Researcher: The target is a DUF488 domain-containing protein: MDVVVKRIYDEPAQNDGTRVLVDRVWPRGIRKADAHLDDWNKEVSPSTELRKWYGHDPEKFEEFSSRYRKELESGEGKEGLQKLRDSVKGKRLTLLTASKAVDISQATVLKTILSD

The starting design is a 94-residue minibinder: MNKDDLTEEEKNDLIDKPAKDNGLEEELKKHGDYDSDTDLYIDIAEKLKKKIEKGELQPAKTPSKEEHLVGLKILFDALGIDVSDEEIERAVNQ

Structure prediction before any mutation:
Amino acid sequence: MDVVVKRIYDEPAQNDGTRVLVDRVWPRGIRKADAHLDDWNKEVSPSTELRKWYGHDPEKFEEFSSRYRKELESGEGKEGLQKLRDSVKGKRLTLLTASKAVDISQATVLKTILSD
Amino acid sequence: MNKDDLTEEEKNDLIDKPAKDNGLEEELKKHGDYDSDTDLYIDIAEKLKKKIEKGELQPAKTPSKEEHLVGLKILFDALGIDVSDEEIERAVNQ
């Protein structure tokens, strides 16, 4: 399985495979019909408390990644991660986020997790 | 009003109403300064939660208090923020 990360504002591509939004809140300016999503997986998103603490600070990314991985070990996060693994119908999973700082977003952490 | 029948755009519009009525229109206008809309709505939700806790939530400028009730419920549920339905109802109806 091949996992890639894109912004939801990028044009959908034929080879995106399974397209899953991993943000907790629906992105403004995107109509659901235009997003071409296979799923919206809110359960896998970081907790509100973790996201507030993180503030997308690059210096906190490694600790954010560690704490986020722990959140995914139980409860709703664990169920969301399993749902994400089960959602893939082909060879590629494209994780979508509205995050501007994609490389330090939760979507990039998820890509790393699913590549383990 | 049943939130399960709303489009995502309609849900965002309902969330925006109590924010605008409570002095948070500048945050909504500057949504592009946030990394994502998730971060925008976390900031809004925390500020609205504070107003509810202090009894400072402003009344709806439209005739329907129901729109504020539904919008706040959607916002806090989406973010997992601990404000009960009873607290919201009390604040909206005061």

Where do they meet?

Modeller: Mostly on target loops. The binder's first helix lies against the target's Trp26 and Trp40, its loop around Asp35 meets His56, Ser99 and Lys100, and its third helix faces Val25, Arg28, Arg51 and Lys52. All structures and binding outcomes here are computed, not measured.

Researcher: Taking the best design so far as the parent, does Y34F/D35E/E46R make the association less stable?

Modeller: Yes, it is predicted to be far less stable, with no reliable pose. The parent's Asp35 hydrogen-bonds to the target's His56, Ser99 and nearby backbone, while its Glu46 pairs with Lys52. Lengthening the first and reversing the second's charge could each hurt, but the changes can't be separated.

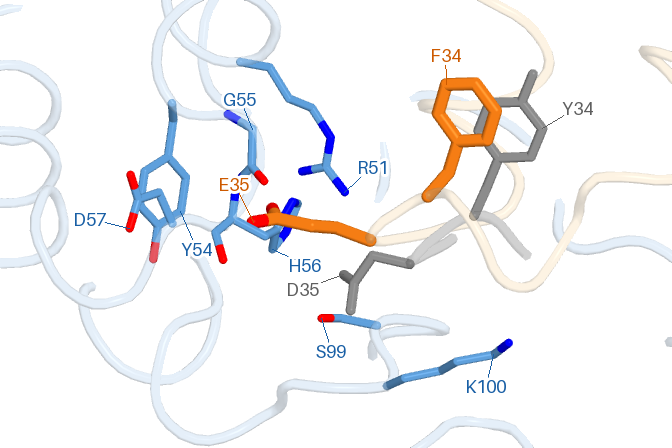
D35E and Y34F overlaid on the parent's pose near target His56, Ser99 and Lys100, with old side chains gray, new ones orange and target residues blue. These views use one predicted model apiece and draw its polar contacts as dashes; only those that persist from model to model count as bonds in the text.

Researcher: Your verdict on N12H/A78M: help, hindrance or neither?

Modeller: A predicted help, so this becomes the parent. Asn12 and Ala78 hardly reach the target. His12 hydrogen-bonds to the target's Trp26 backbone and packs against Trp26 and Arg28, while Met78 rests on Val25. The binder's Glu8 also gains a salt bridge to Lys32. Both larger side chains seem to fill unused space.

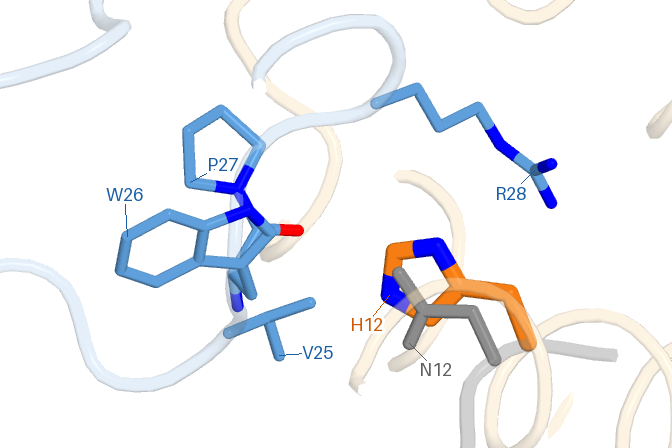
N12H beside target Trp26 and Arg28.

Researcher: Does H31I/D37E/T38V strengthen the binder's hold?

Modeller: No, modelled binding weakens. Ile31 loses histidine's packing on the target's Arg28. Glu37 reaches Tyr9 but gives up aspartate's salt bridge to Arg28, and Val38 lacks threonine's hydrogen bond to the Val25 backbone. Any of these could contribute.

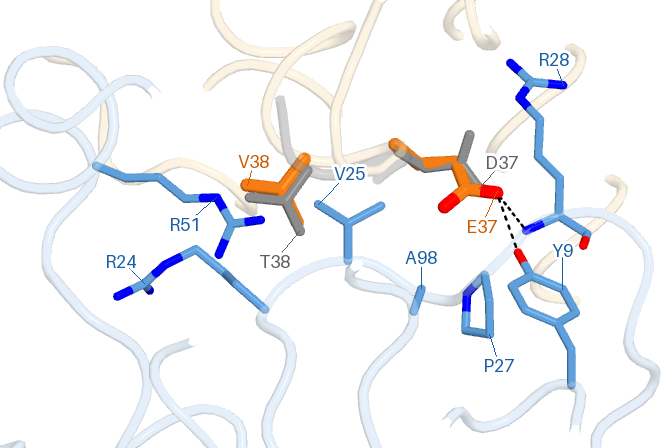
D37E and T38V among target Tyr9, Val25 and Arg28.

Researcher: Would E8R hold the target more firmly?

Modeller: No, far less firmly in the prediction. Arginine still packs on the target's Trp26 and Trp40, but puts a positive charge near Lys32, where glutamate makes a salt bridge. The binder's His31 also comes off Arg28.

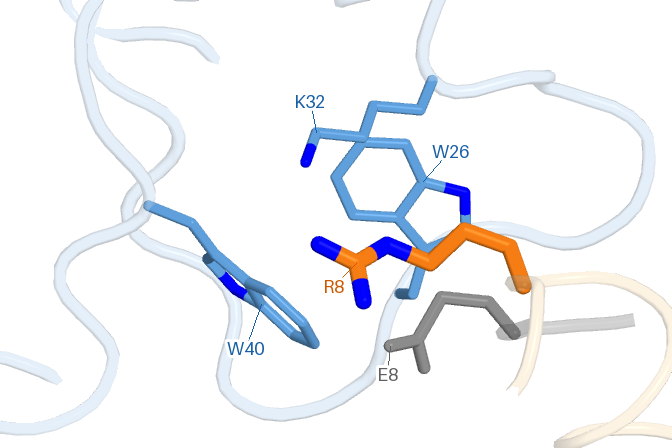
E8R with target Trp26, Lys32 and Trp40.

Researcher: Characterise the outcome of E8K.

Modeller: Greatly impaired predicted binding. Lysine also keeps the tryptophan packing while the bridge to the target's Lys32 and the binder's His31 contact disappear. No close approach of like charges shows here, so direct repulsion may not be needed.

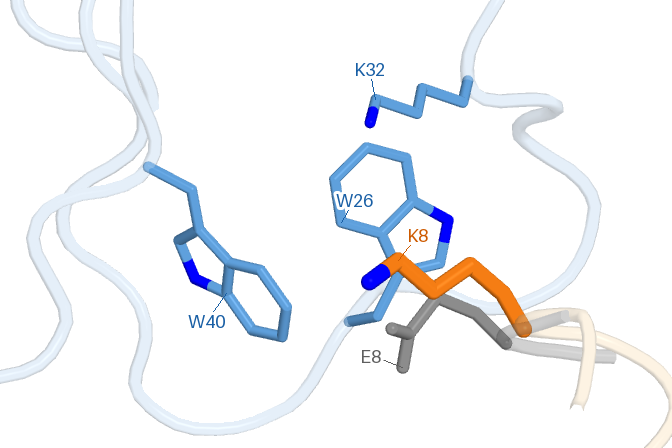
E8K with target Trp26, Lys32 and Trp40.

Researcher: With E8W, is binding tightened or loosened?

Modeller: Loosened, by the look of the model, though less than with the positive residues. Trp8 packs on both target tryptophans but cannot pair with Lys32, and the binder loses His31's packing and Thr38's hydrogen bond. Aromatic bulk apparently cannot replace the negative charge.

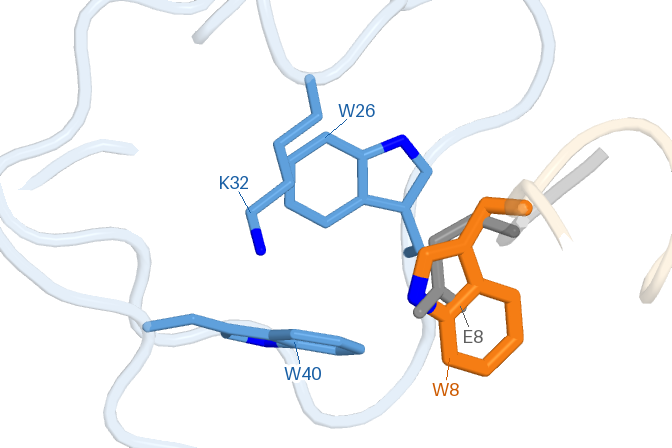
E8W with target Trp26, Lys32 and Trp40.

Researcher: Does E8R/D37E destabilise the association?

Modeller: Yes, the predicted loss is large. Glu37 keeps a salt bridge to the target's Arg28 but loses the hydrogen bond to its backbone, and Arg8 again sits near Lys32. E8R alone has a large effect, so this says little about Glu37.

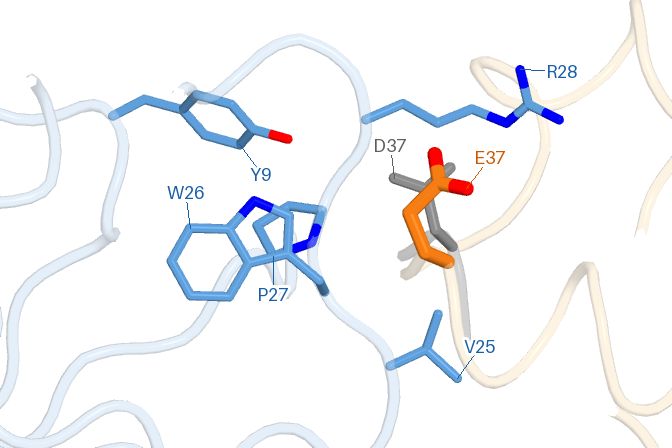
D37E beside target Val25, Pro27 and Arg28.

Researcher: Is M78G/L79F a help or a hindrance?

Modeller: A hindrance, as computed. Gly78 gives up methionine's packing on the target's Val25. Phe79 adds packing on Arg24 and Val25 and keeps its backbone bond to Thr48, but the binder's His12 and Ile81 lose packing. Glycine may also loosen the fourth helix.

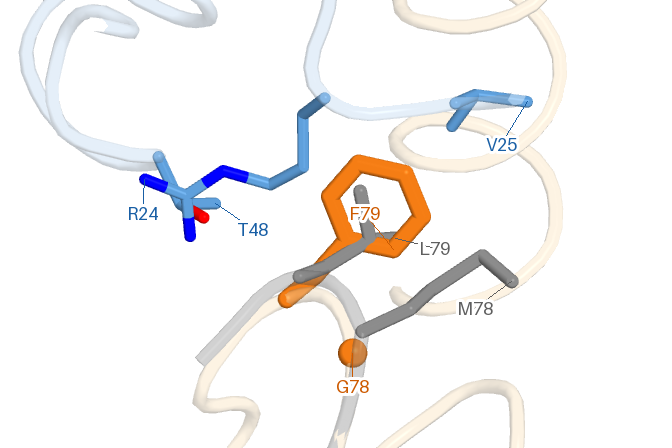
M78G and L79F near target Arg24, Val25 and Thr48.

Researcher: Does E8D/D16L strengthen binding?

Modeller: No, predicted binding is far weaker, and no dependable pose emerges. Asp8 keeps the charge but may be too short for the target's Lys32, while Leu16 cannot make aspartate's salt bridge to Arg28. Either could be responsible.

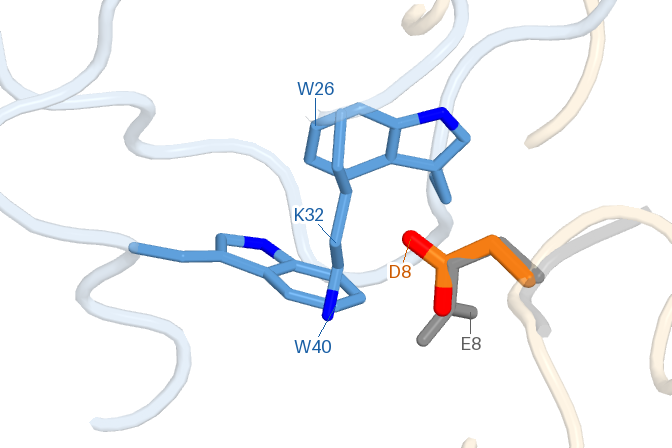
E8D overlaid on the parent's pose near target Trp26, Lys32 and Trp40.

Researcher: Would the binder hold more firmly with K61E?

Modeller: Yes, more firmly in the prediction, and it is carried forward. Neither residue at this binder loop position has a steady target contact, so contacts don't explain it. A more negative binder might suit this positively charged site.

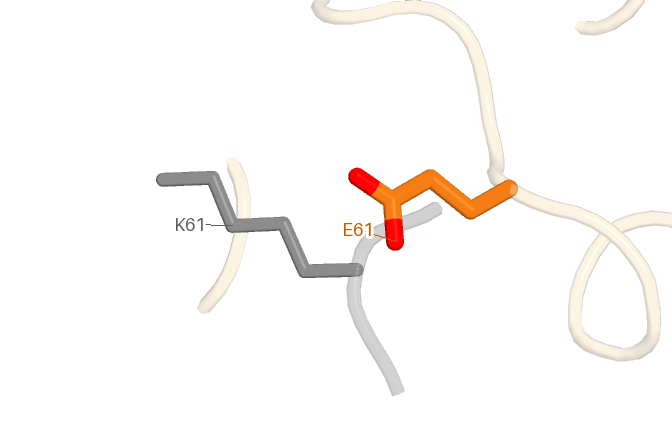
K61E, with the old binder overlaid on the new pose and no target residue close enough to draw.

Researcher: How would you characterise P18L/S36T/P63Q?

Modeller: Improved predicted binding, making this the parent. Thr36 keeps serine's hydrogen bond to the target's Arg51 and packing on Ala98, and adds packing on Ser99, although the binder's His12 and Asp35 lose some packing. Positions 18 and 63 make no lasting target contact, but removing proline 18 may steady the first helix. No single change can take the credit.

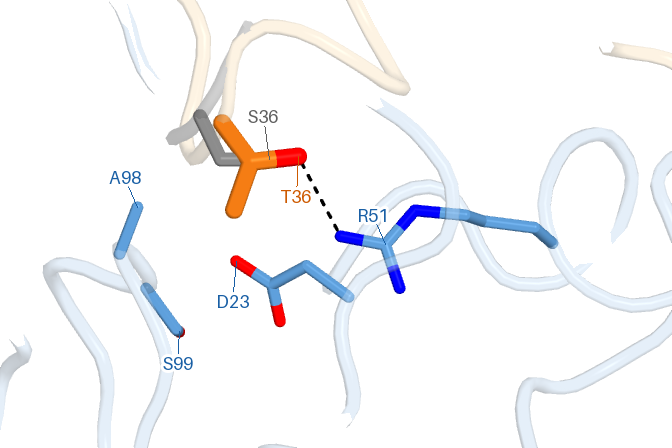
S36T among target Arg51, Ala98 and Ser99.

Researcher: Does T38V alone tighten or loosen binding?

Modeller: It loosens modelled binding. Valine has nearly threonine's shape and still packs on the target's Val25 and Arg51, but has no hydroxyl to bond with the Val25 backbone. That bond seems to matter, since the mutant falls behind even as the binder's His12 and Asp35 regain packing.

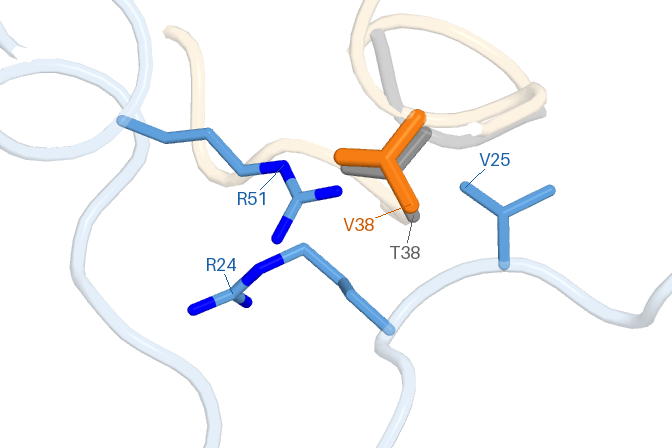
T38V beside target Val25 and Arg51.

Researcher: Is the association less stable with D37H/I42L?

Modeller: Yes, less stable as predicted. His37 trades aspartate's salt bridge and hydrogen bond to the target's Arg28 for a bond to the Trp26 backbone, while the binder's His12 and Tyr41 lose their hydrogen bonds. Leu42 packs on Thr48, Arg51 and Lys52 as isoleucine does, so position 37 is the likelier cause.

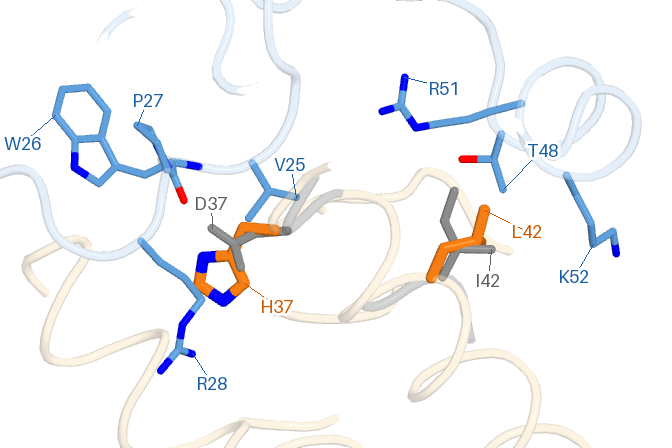
D37H and I42L with target Trp26, Arg28, Thr48, Arg51 and Lys52.

Researcher: What is your verdict on H31N/L79Q?

Modeller: A predicted hindrance. Binder position 31 only grazes the target before and after. Gln79 keeps the backbone bond to the target's Thr48 and adds a hydrogen bond to Arg24, while the binder's Thr36 leaves Ala98. These contacts don't clearly explain the loss, though leucine may support the binder's own fold better.

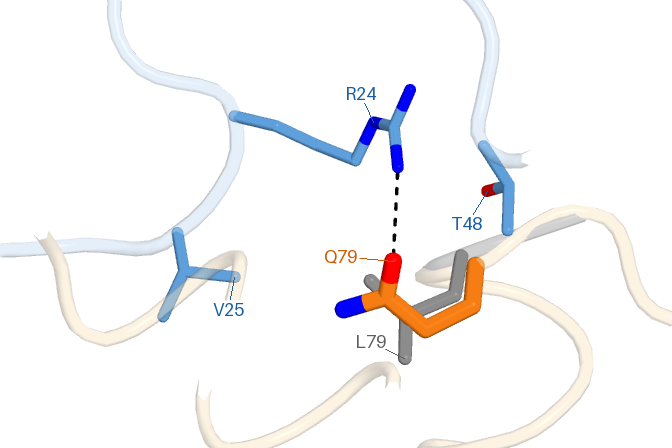
L79Q near target Arg24 and Thr48.

Researcher: Does Q58L strengthen the hold?

Modeller: No, predicted binding stays roughly where it is, and the parent stands. Neither glutamine nor leucine in this binder loop touches the target steadily.

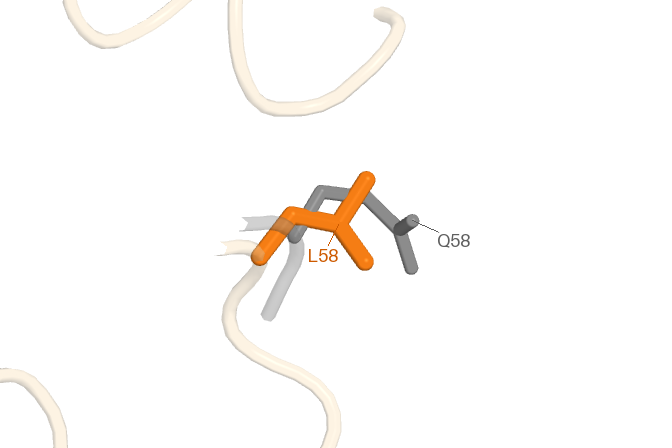
Q58L, with no target residue close enough to draw.

Researcher: Would D37E/T38V/L69A give a firmer hold?

Modeller: No, the modelled hold is less firm. Glu37 keeps the salt bridge to the target's Arg28 but loses the bond to its backbone, and Val38 again loses the bond to Val25. Position 69 is away from the interface. T38V is unfavorable alone, so the others' share is unclear.

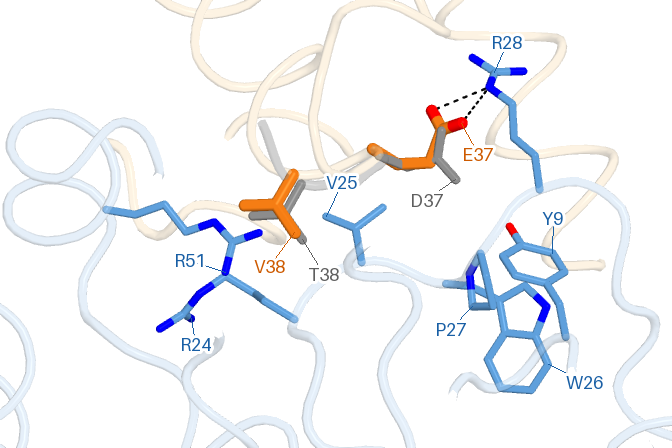
D37E and T38V with target Val25, Arg28 and Arg51.

Researcher: With E8M/L28E/D37N, is binding tightened or loosened?

Modeller: Greatly loosened, going by the prediction. Met8 packs on the target's tryptophans but loses the Lys32 salt bridge. Asn37 hydrogen-bonds to Arg28 and the Trp26 backbone but has no charge. The binder's Glu28, unlike leucine, pairs with the target's Arg28, apparently without making up for the lost bridges.

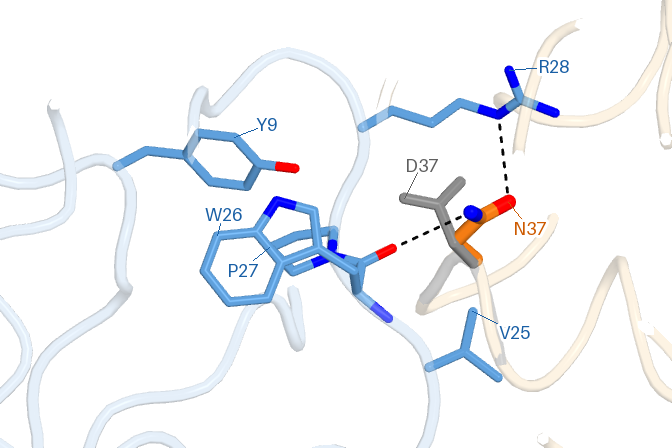
D37N beside target Val25, Trp26 and Arg28.

Researcher: Which design comes out best?

Modeller: The one carrying N12H/P18L/S36T/K61E/P63Q/A78M, predicted to bind far better than the start, with a confidently modelled interface: MNKDDLTEEEKHDLIDKLAKDNGLEEELKKHGDYDTDTDLYIDIAEKLKKKIEKGELQPAETQSKEEHLVGLKILFDMLGIDVSDEEIERAVNQ

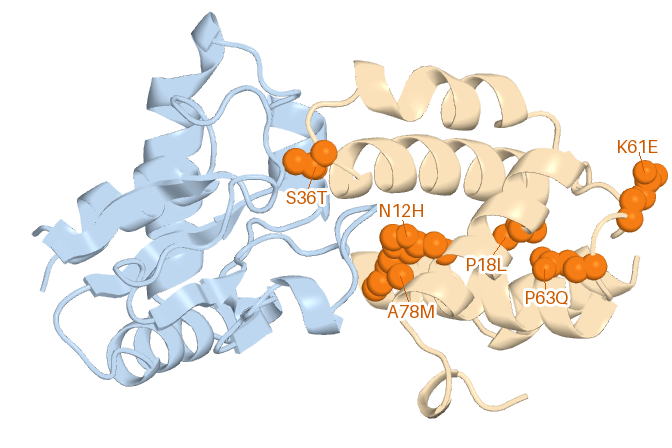
The final complex, with the target pale blue, the binder pale orange and side chains that differ from the start as orange spheres.

Researcher: What does this target want from a binder?

Modeller: The predictions favor acidic side chains facing its lysines and arginines. The clearest case is the binder's Glu8, which pairs with Lys32 while packing on Trp26 and Trp40. Binder Asp16 and Asp37 pair with Arg28, Asp39 with Arg51, and Glu46 with Lys52, though none is tested alone.

They also favor compact polar binder residues against the target's loops: Thr38 bonding to the Val25 backbone, His12 to the Trp26 backbone, Asp35 to His56 and Ser99, and Thr36 to Arg51. The binder's Tyr41 and Ile42 supply packing on Val25 and the helix bearing Thr48.

Avoid positive or neutral replacements for the binder's Glu8, and keep the hydroxyl at 38. Be wary of replacing Asp37, since every mutant doing so fares worse, albeit alongside other changes. In these models, a new contact generally fails to repay the loss of a well-placed salt bridge or backbone hydrogen bond.